The target is a transcriptional repressor from Colwelliaceae.

Target sequence: MNNWQTHIEQAEQSCRQSGERLTTKRKQVLAILLKADKAISAYELIELYSEQHQRTLAPMSAYRILDFLESVHLAHRLNTANKYVACAYIGCEHSHELPQFIVCQECQRVDELSACSSNLMALTDEIKQTGYQLSSPQIELTGVCQACLKLKQEQVTTTIEHRTQQQA

Starting binder sequence: NKKKKKKEVYKEILKKMEELFEEFKKDGPSSKEWKDEFYRAMFKIVNNYEKNGGDSFFDDSFYADIDKKVLELLKELQ

All structures and outcomes here come from computed predictions of the interface, with no affinity measured.

Scoring of Asp36Phe + Tyr39Phe + Asp59Tyr + Asp67Trp placed the first design far below the starting binder. It could not be reliably positioned on the target. Binder Asp36 had hydrogen-bonded to target Ser41 and the Tyr43 backbone, and binder Asp67 to the backbone of target Met60. Losing both carboxylates may have removed important anchors, although no single mutation could be blamed.

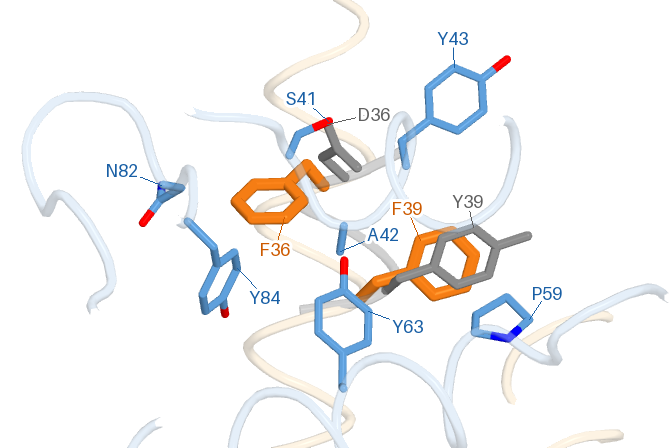
Asp36Phe and Tyr39Phe near target Ser41, Tyr43, Pro59 and Tyr63, with old side chains gray, new ones orange and target residues blue. Throughout, dashed lines are the polar contacts of just the one model drawn; only those that persist from model to model count as bonds in the text.

When Arg40Tyr was applied, predicted contact with the target strengthened, making this design the current lead. In the binder's second helix, Arg40 had touched target Tyr63 and Asn82 while sitting near the like charge of target Arg77. Tyrosine rested against both Tyr63 and Arg77, probably replacing repulsion with favorable packing. The backbone of binder Asp36 also gained a hydrogen bond to target Asn82.

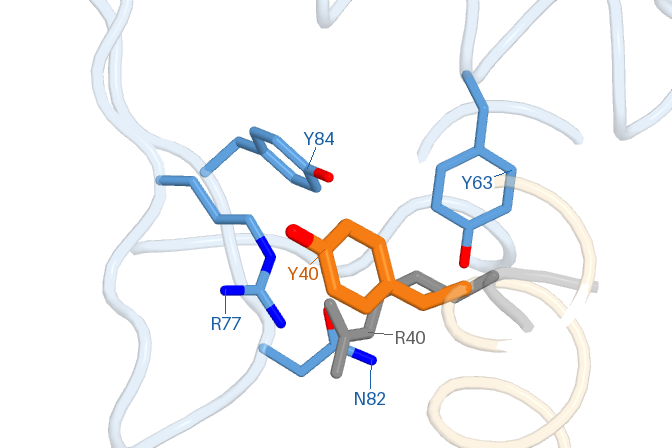
Arg40Tyr beside target Tyr63, Arg77, Asn82 and Tyr84.

Engineered into the current lead, Glu50Leu + Lys51Val + Asp59Ala + Ile66Leu greatly loosened predicted binding and left the binder's placement uncertain. Binder Glu50 and Lys51 had formed salt bridges with target Arg64 and Asp67, respectively, which hydrophobic side chains cannot do. That was a plausible cost, but Ile66, which lay against target Met60, and loop residue Asp59 changed too.

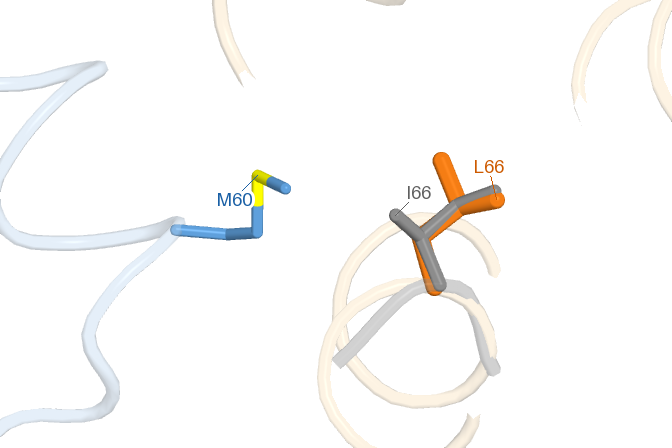
Ile66Leu beside target Met60.

Scoring put Phe43Met + Asp67Tyr far below the current lead, again without a dependable model of the complex. Binder Phe43 had nestled among target Met60, Tyr63, Arg64 and Asp67. The pair traded that rigid ring for a flexible chain and removed the carboxylate that bonded to the target's Met60 backbone. Either change could have mattered.

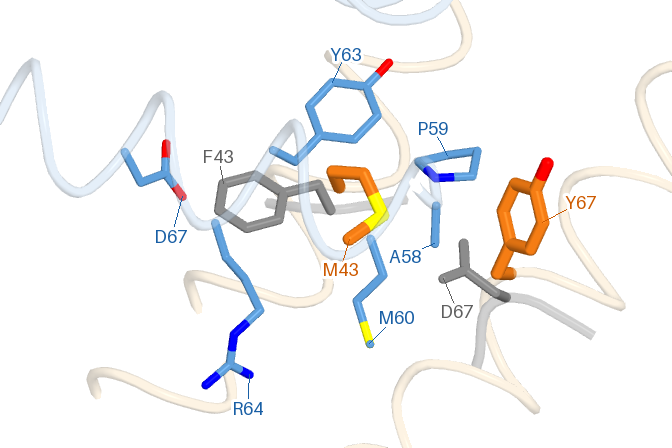
Phe43Met and Asp67Tyr with target Pro59, Met60, Tyr63, Arg64 and Asp67.

With Leu14Ile + Tyr63Trp, modelled binding strengthened, and both mutations entered the current lead. Binder position 14, in the first helix, had no lasting target contact before or after. In the third helix, Trp63 met target Met60 and Arg64 as tyrosine had, and its broader ring may have covered them better, though it was not tested alone. The gain came despite losing the hydrogen bond from binder Asp36 to target Asn82.

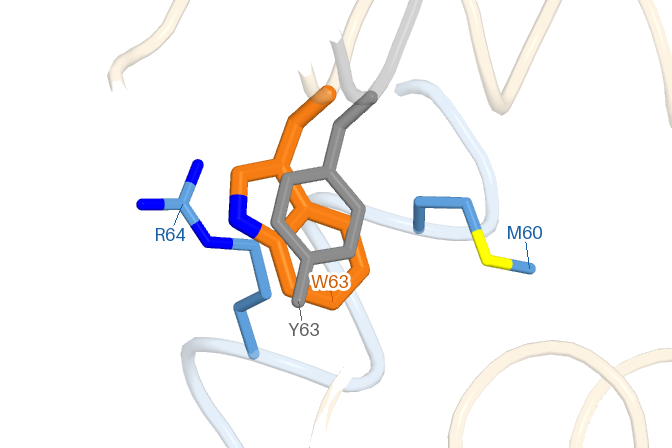
Tyr63Trp beside target Met60 and Arg64.

Adding Asp36Glu + Glu37Gln + Met42Val + Asp55Gly tightened predicted binding, and this design became the current lead. The longer binder Glu36 gave up target Ser41 but hydrogen-bonded to the backbones of both Ala42 and Tyr43. Binder Val42 touched target Met60, which methionine had not steadily done. Binder position 37 still only grazed target Asn82, and position 55 still had no steady contact. Glu36 and Val42 were thus the likeliest contributors, though neither was isolated.

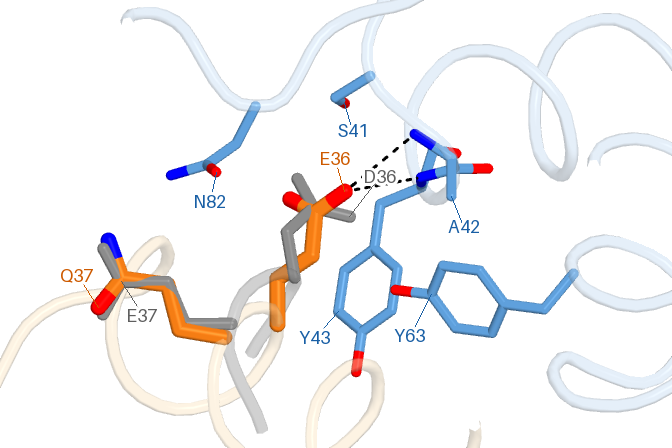
Asp36Glu and Glu37Gln near target Ser41, Ala42, Tyr43 and Asn82.

Lys35Asn scored about level with the current lead and was not retained. Both side chains merely brushed target Tyr43, suggesting that this binder position had little to lose by giving up length and charge.

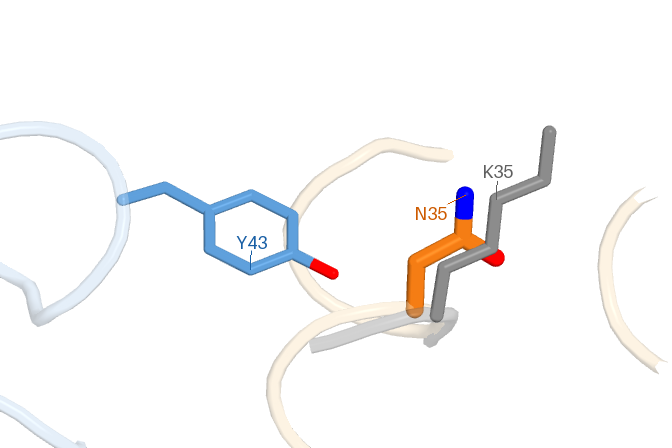
Lys35Asn beside target Tyr43.

When Val42Phe was applied, the predicted interaction weakened. The ring still touched target Met60, but binder Ile66 no longer did. The extra bulk may have disturbed the fit of neighboring side chains around that methionine.

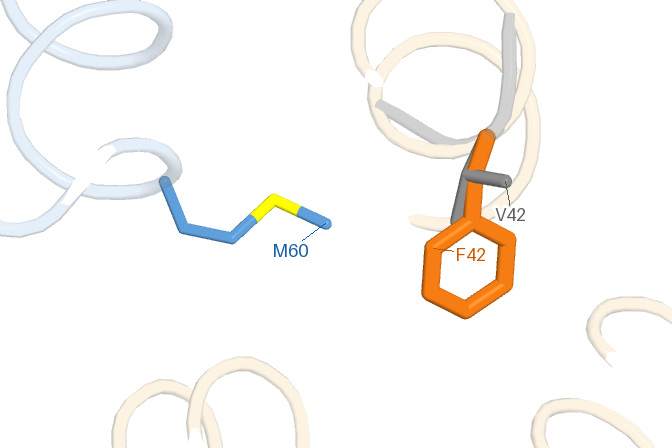
Val42Phe beside target Met60.

Introduced into the current lead, Phe43Asp sharply loosened predicted binding, and no trustworthy arrangement of the complex emerged. A small, charged side chain replaced the ring that had lain against target Met60, Tyr63 and Arg64. It probably sacrificed that packing while bringing a negative charge close to target Asp67.

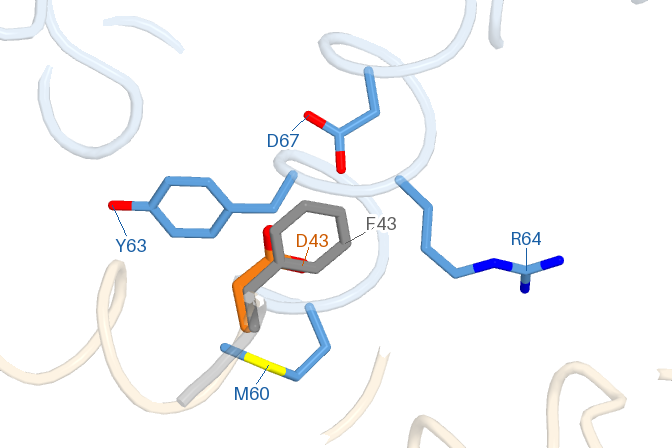
Phe43Asp among target Met60, Tyr63, Arg64 and Asp67.

Scoring of Asp67Tyr alone placed it far below the current lead. Tyrosine spread across target Ala58, Pro59 and Met60 but lost the hydrogen bond to the Met60 backbone. Binder Tyr39 picked up target Tyr43, while binder Phe43 and Ile66 parted from Met60. The added surface apparently could not replace a well-placed polar anchor and the packing around it.

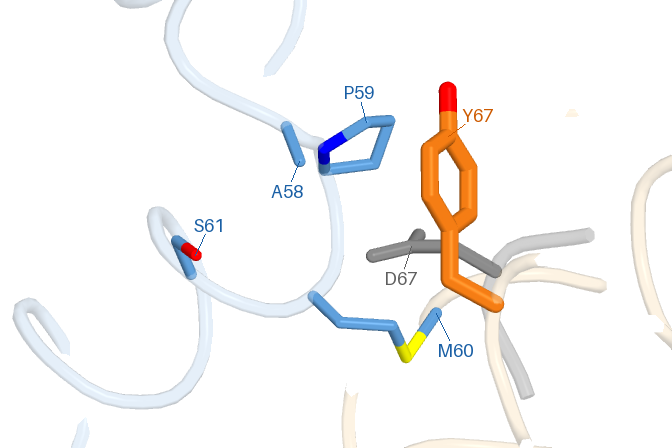
Asp67Tyr beside target Ala58, Pro59, Met60 and Ser61.

With Phe43Val, the expected interaction became much weaker. Valine reached the same target residues as phenylalanine, but binder Ile66 lost target Met60, and binder Asp67 lost its hydrogen bond to that residue's backbone. New salt bridges from binder Lys44 to target Asp67 and Glu70 did not compensate. Hydrophobicity alone seemed insufficient here, and the ring's size and shape probably held the surrounding interface in place.

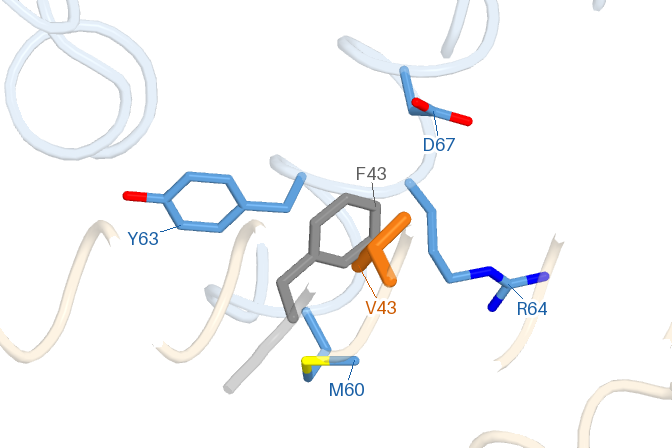
Phe43Val among target Met60, Tyr63, Arg64 and Asp67.

The Tyr39His mutation roughly preserved predicted binding, so the current lead kept tyrosine. Histidine maintained contact with target Pro59, Met60 and Tyr63 and added packing and a hydrogen bond with target Tyr43. Binder Asp67 gained target Pro59, while binder Ile66 lost Met60. These changes may have balanced out, and they showed that losing the Ile66 contact need not be costly.

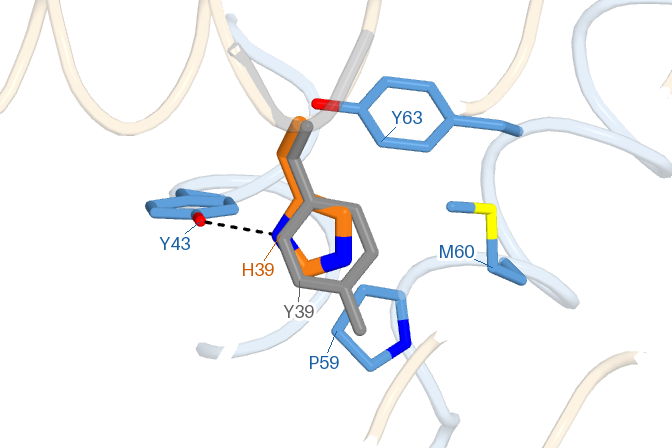
Tyr39His among target Tyr43, Pro59, Met60 and Tyr63.

Glu36Ala + Asp67Glu scored below the current lead. Binder Ala36 still touched target Tyr43 but made none of glutamate's hydrogen bonds, whereas binder Glu67 kept the bond to the target's Met60 backbone. Binder Tyr39 also lost target Tyr63, and binder Phe43 and Ile66 lost Met60. The missing bonds at position 36 or the longer reach at position 67 could each have shifted the fit.

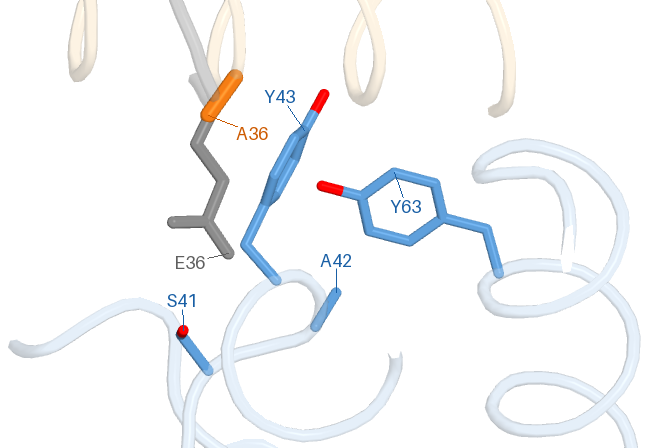
Glu36Ala near target Ser41, Ala42, Tyr43 and Tyr63.

When Lys35Arg + Glu36Phe + Val42Asn + Trp63Phe was applied, modelled binding weakened greatly. Binder Phe36 lay against target Ala42, Tyr43 and Ile46, but its ring could not hydrogen-bond to their backbone. Binder Asn42 hardly reached target Met60, Phe63 kept only target Arg64, and Arg35 had no steady contact. Lost polar anchoring and poorer coverage of Met60 may both have contributed.

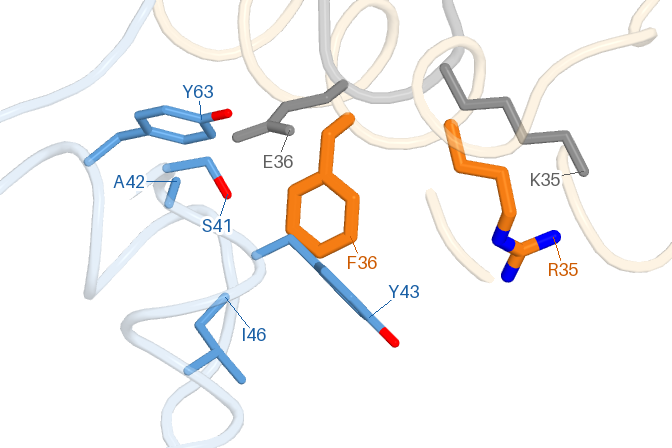
Glu36Phe and Lys35Arg near target Ala42, Tyr43 and Ile46.

Built into the current lead, Lys51Asn + Asp67Thr made predicted binding much looser. Binder Asn51 lost the salt bridge to target Asp67, and binder Thr67 only skimmed target Met60, without the backbone hydrogen bond. Binder Tyr39 again lost target Tyr63, and binder Phe43 and Ile66 lost Met60. With both polar links removed together, their separate costs remained unknown.

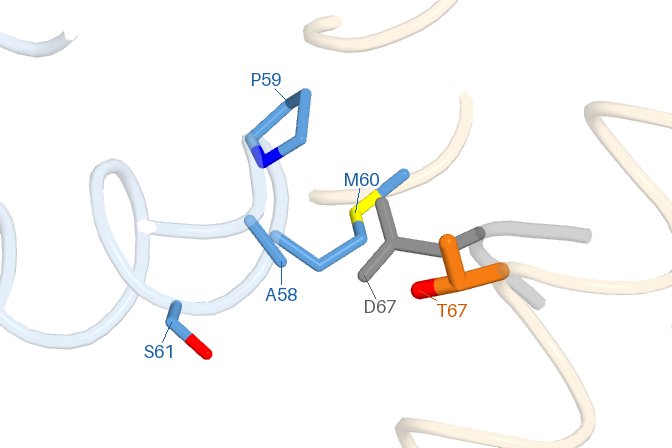
Asp67Thr beside target Ala58, Pro59, Met60 and Ser61.

Scoring placed Asp67Met far below the current lead. Methionine touched target Pro59 and Met60 but made no backbone hydrogen bond, and binder Phe43 and Ile66 again withdrew from Met60. This echoed the tyrosine result and suggested that the site needed a hydrogen-bond acceptor in the right place more than extra hydrophobic surface.

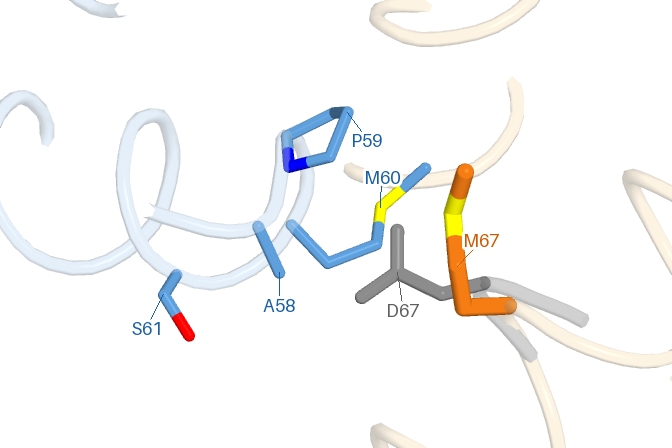
Asp67Met beside target Ala58, Pro59, Met60 and Ser61.

The best design overall carried Leu14Ile + Asp36Glu + Glu37Gln + Arg40Tyr + Met42Val + Asp55Gly + Tyr63Trp. It ranked far above the starting binder, with a confidently predicted interface.

Final binder sequence: NKKKKKKEVYKEIIKKMEELFEEFKKDGPSSKEWKEQFYYAVFKIVNNYEKNGGGSFFDDSFWADIDKKVLELLKELQ

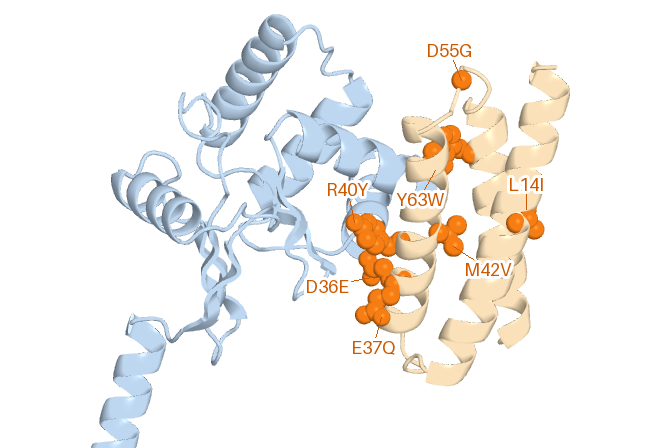
The whole final complex, with the target pale blue, the binder pale orange and side chains that differ from the start as orange spheres.

For this target, the predictions favored close packing around its helical residues Met60, Tyr63 and Arg64. On the binder, that meant phenylalanine at 43, tyrosine or histidine at 39, and tyrosine at 40, facing target Tyr63 and Arg77. Compact Val42, broad Trp63 and Ile66 completed the cover over target Met60, though Val42 and Trp63 arrived alongside other mutations.

The predictions also favored carboxylates directed at the target's backbone: binder Glu36 at Ala42 and Tyr43, and binder Asp67 at Met60. Every design that replaced binder Asp67 fared worse. Salt bridges from binder Lys51 to target Asp67 and from binder Asp60 to target Arg64 persisted in the best design, although neither was tested alone. The changes to avoid, by these predictions, were a small or charged residue at binder position 43, a bulky ring at 42, a positive charge at 40, and hydrophobic replacements for the carboxylates that anchored the binder to the target's backbone.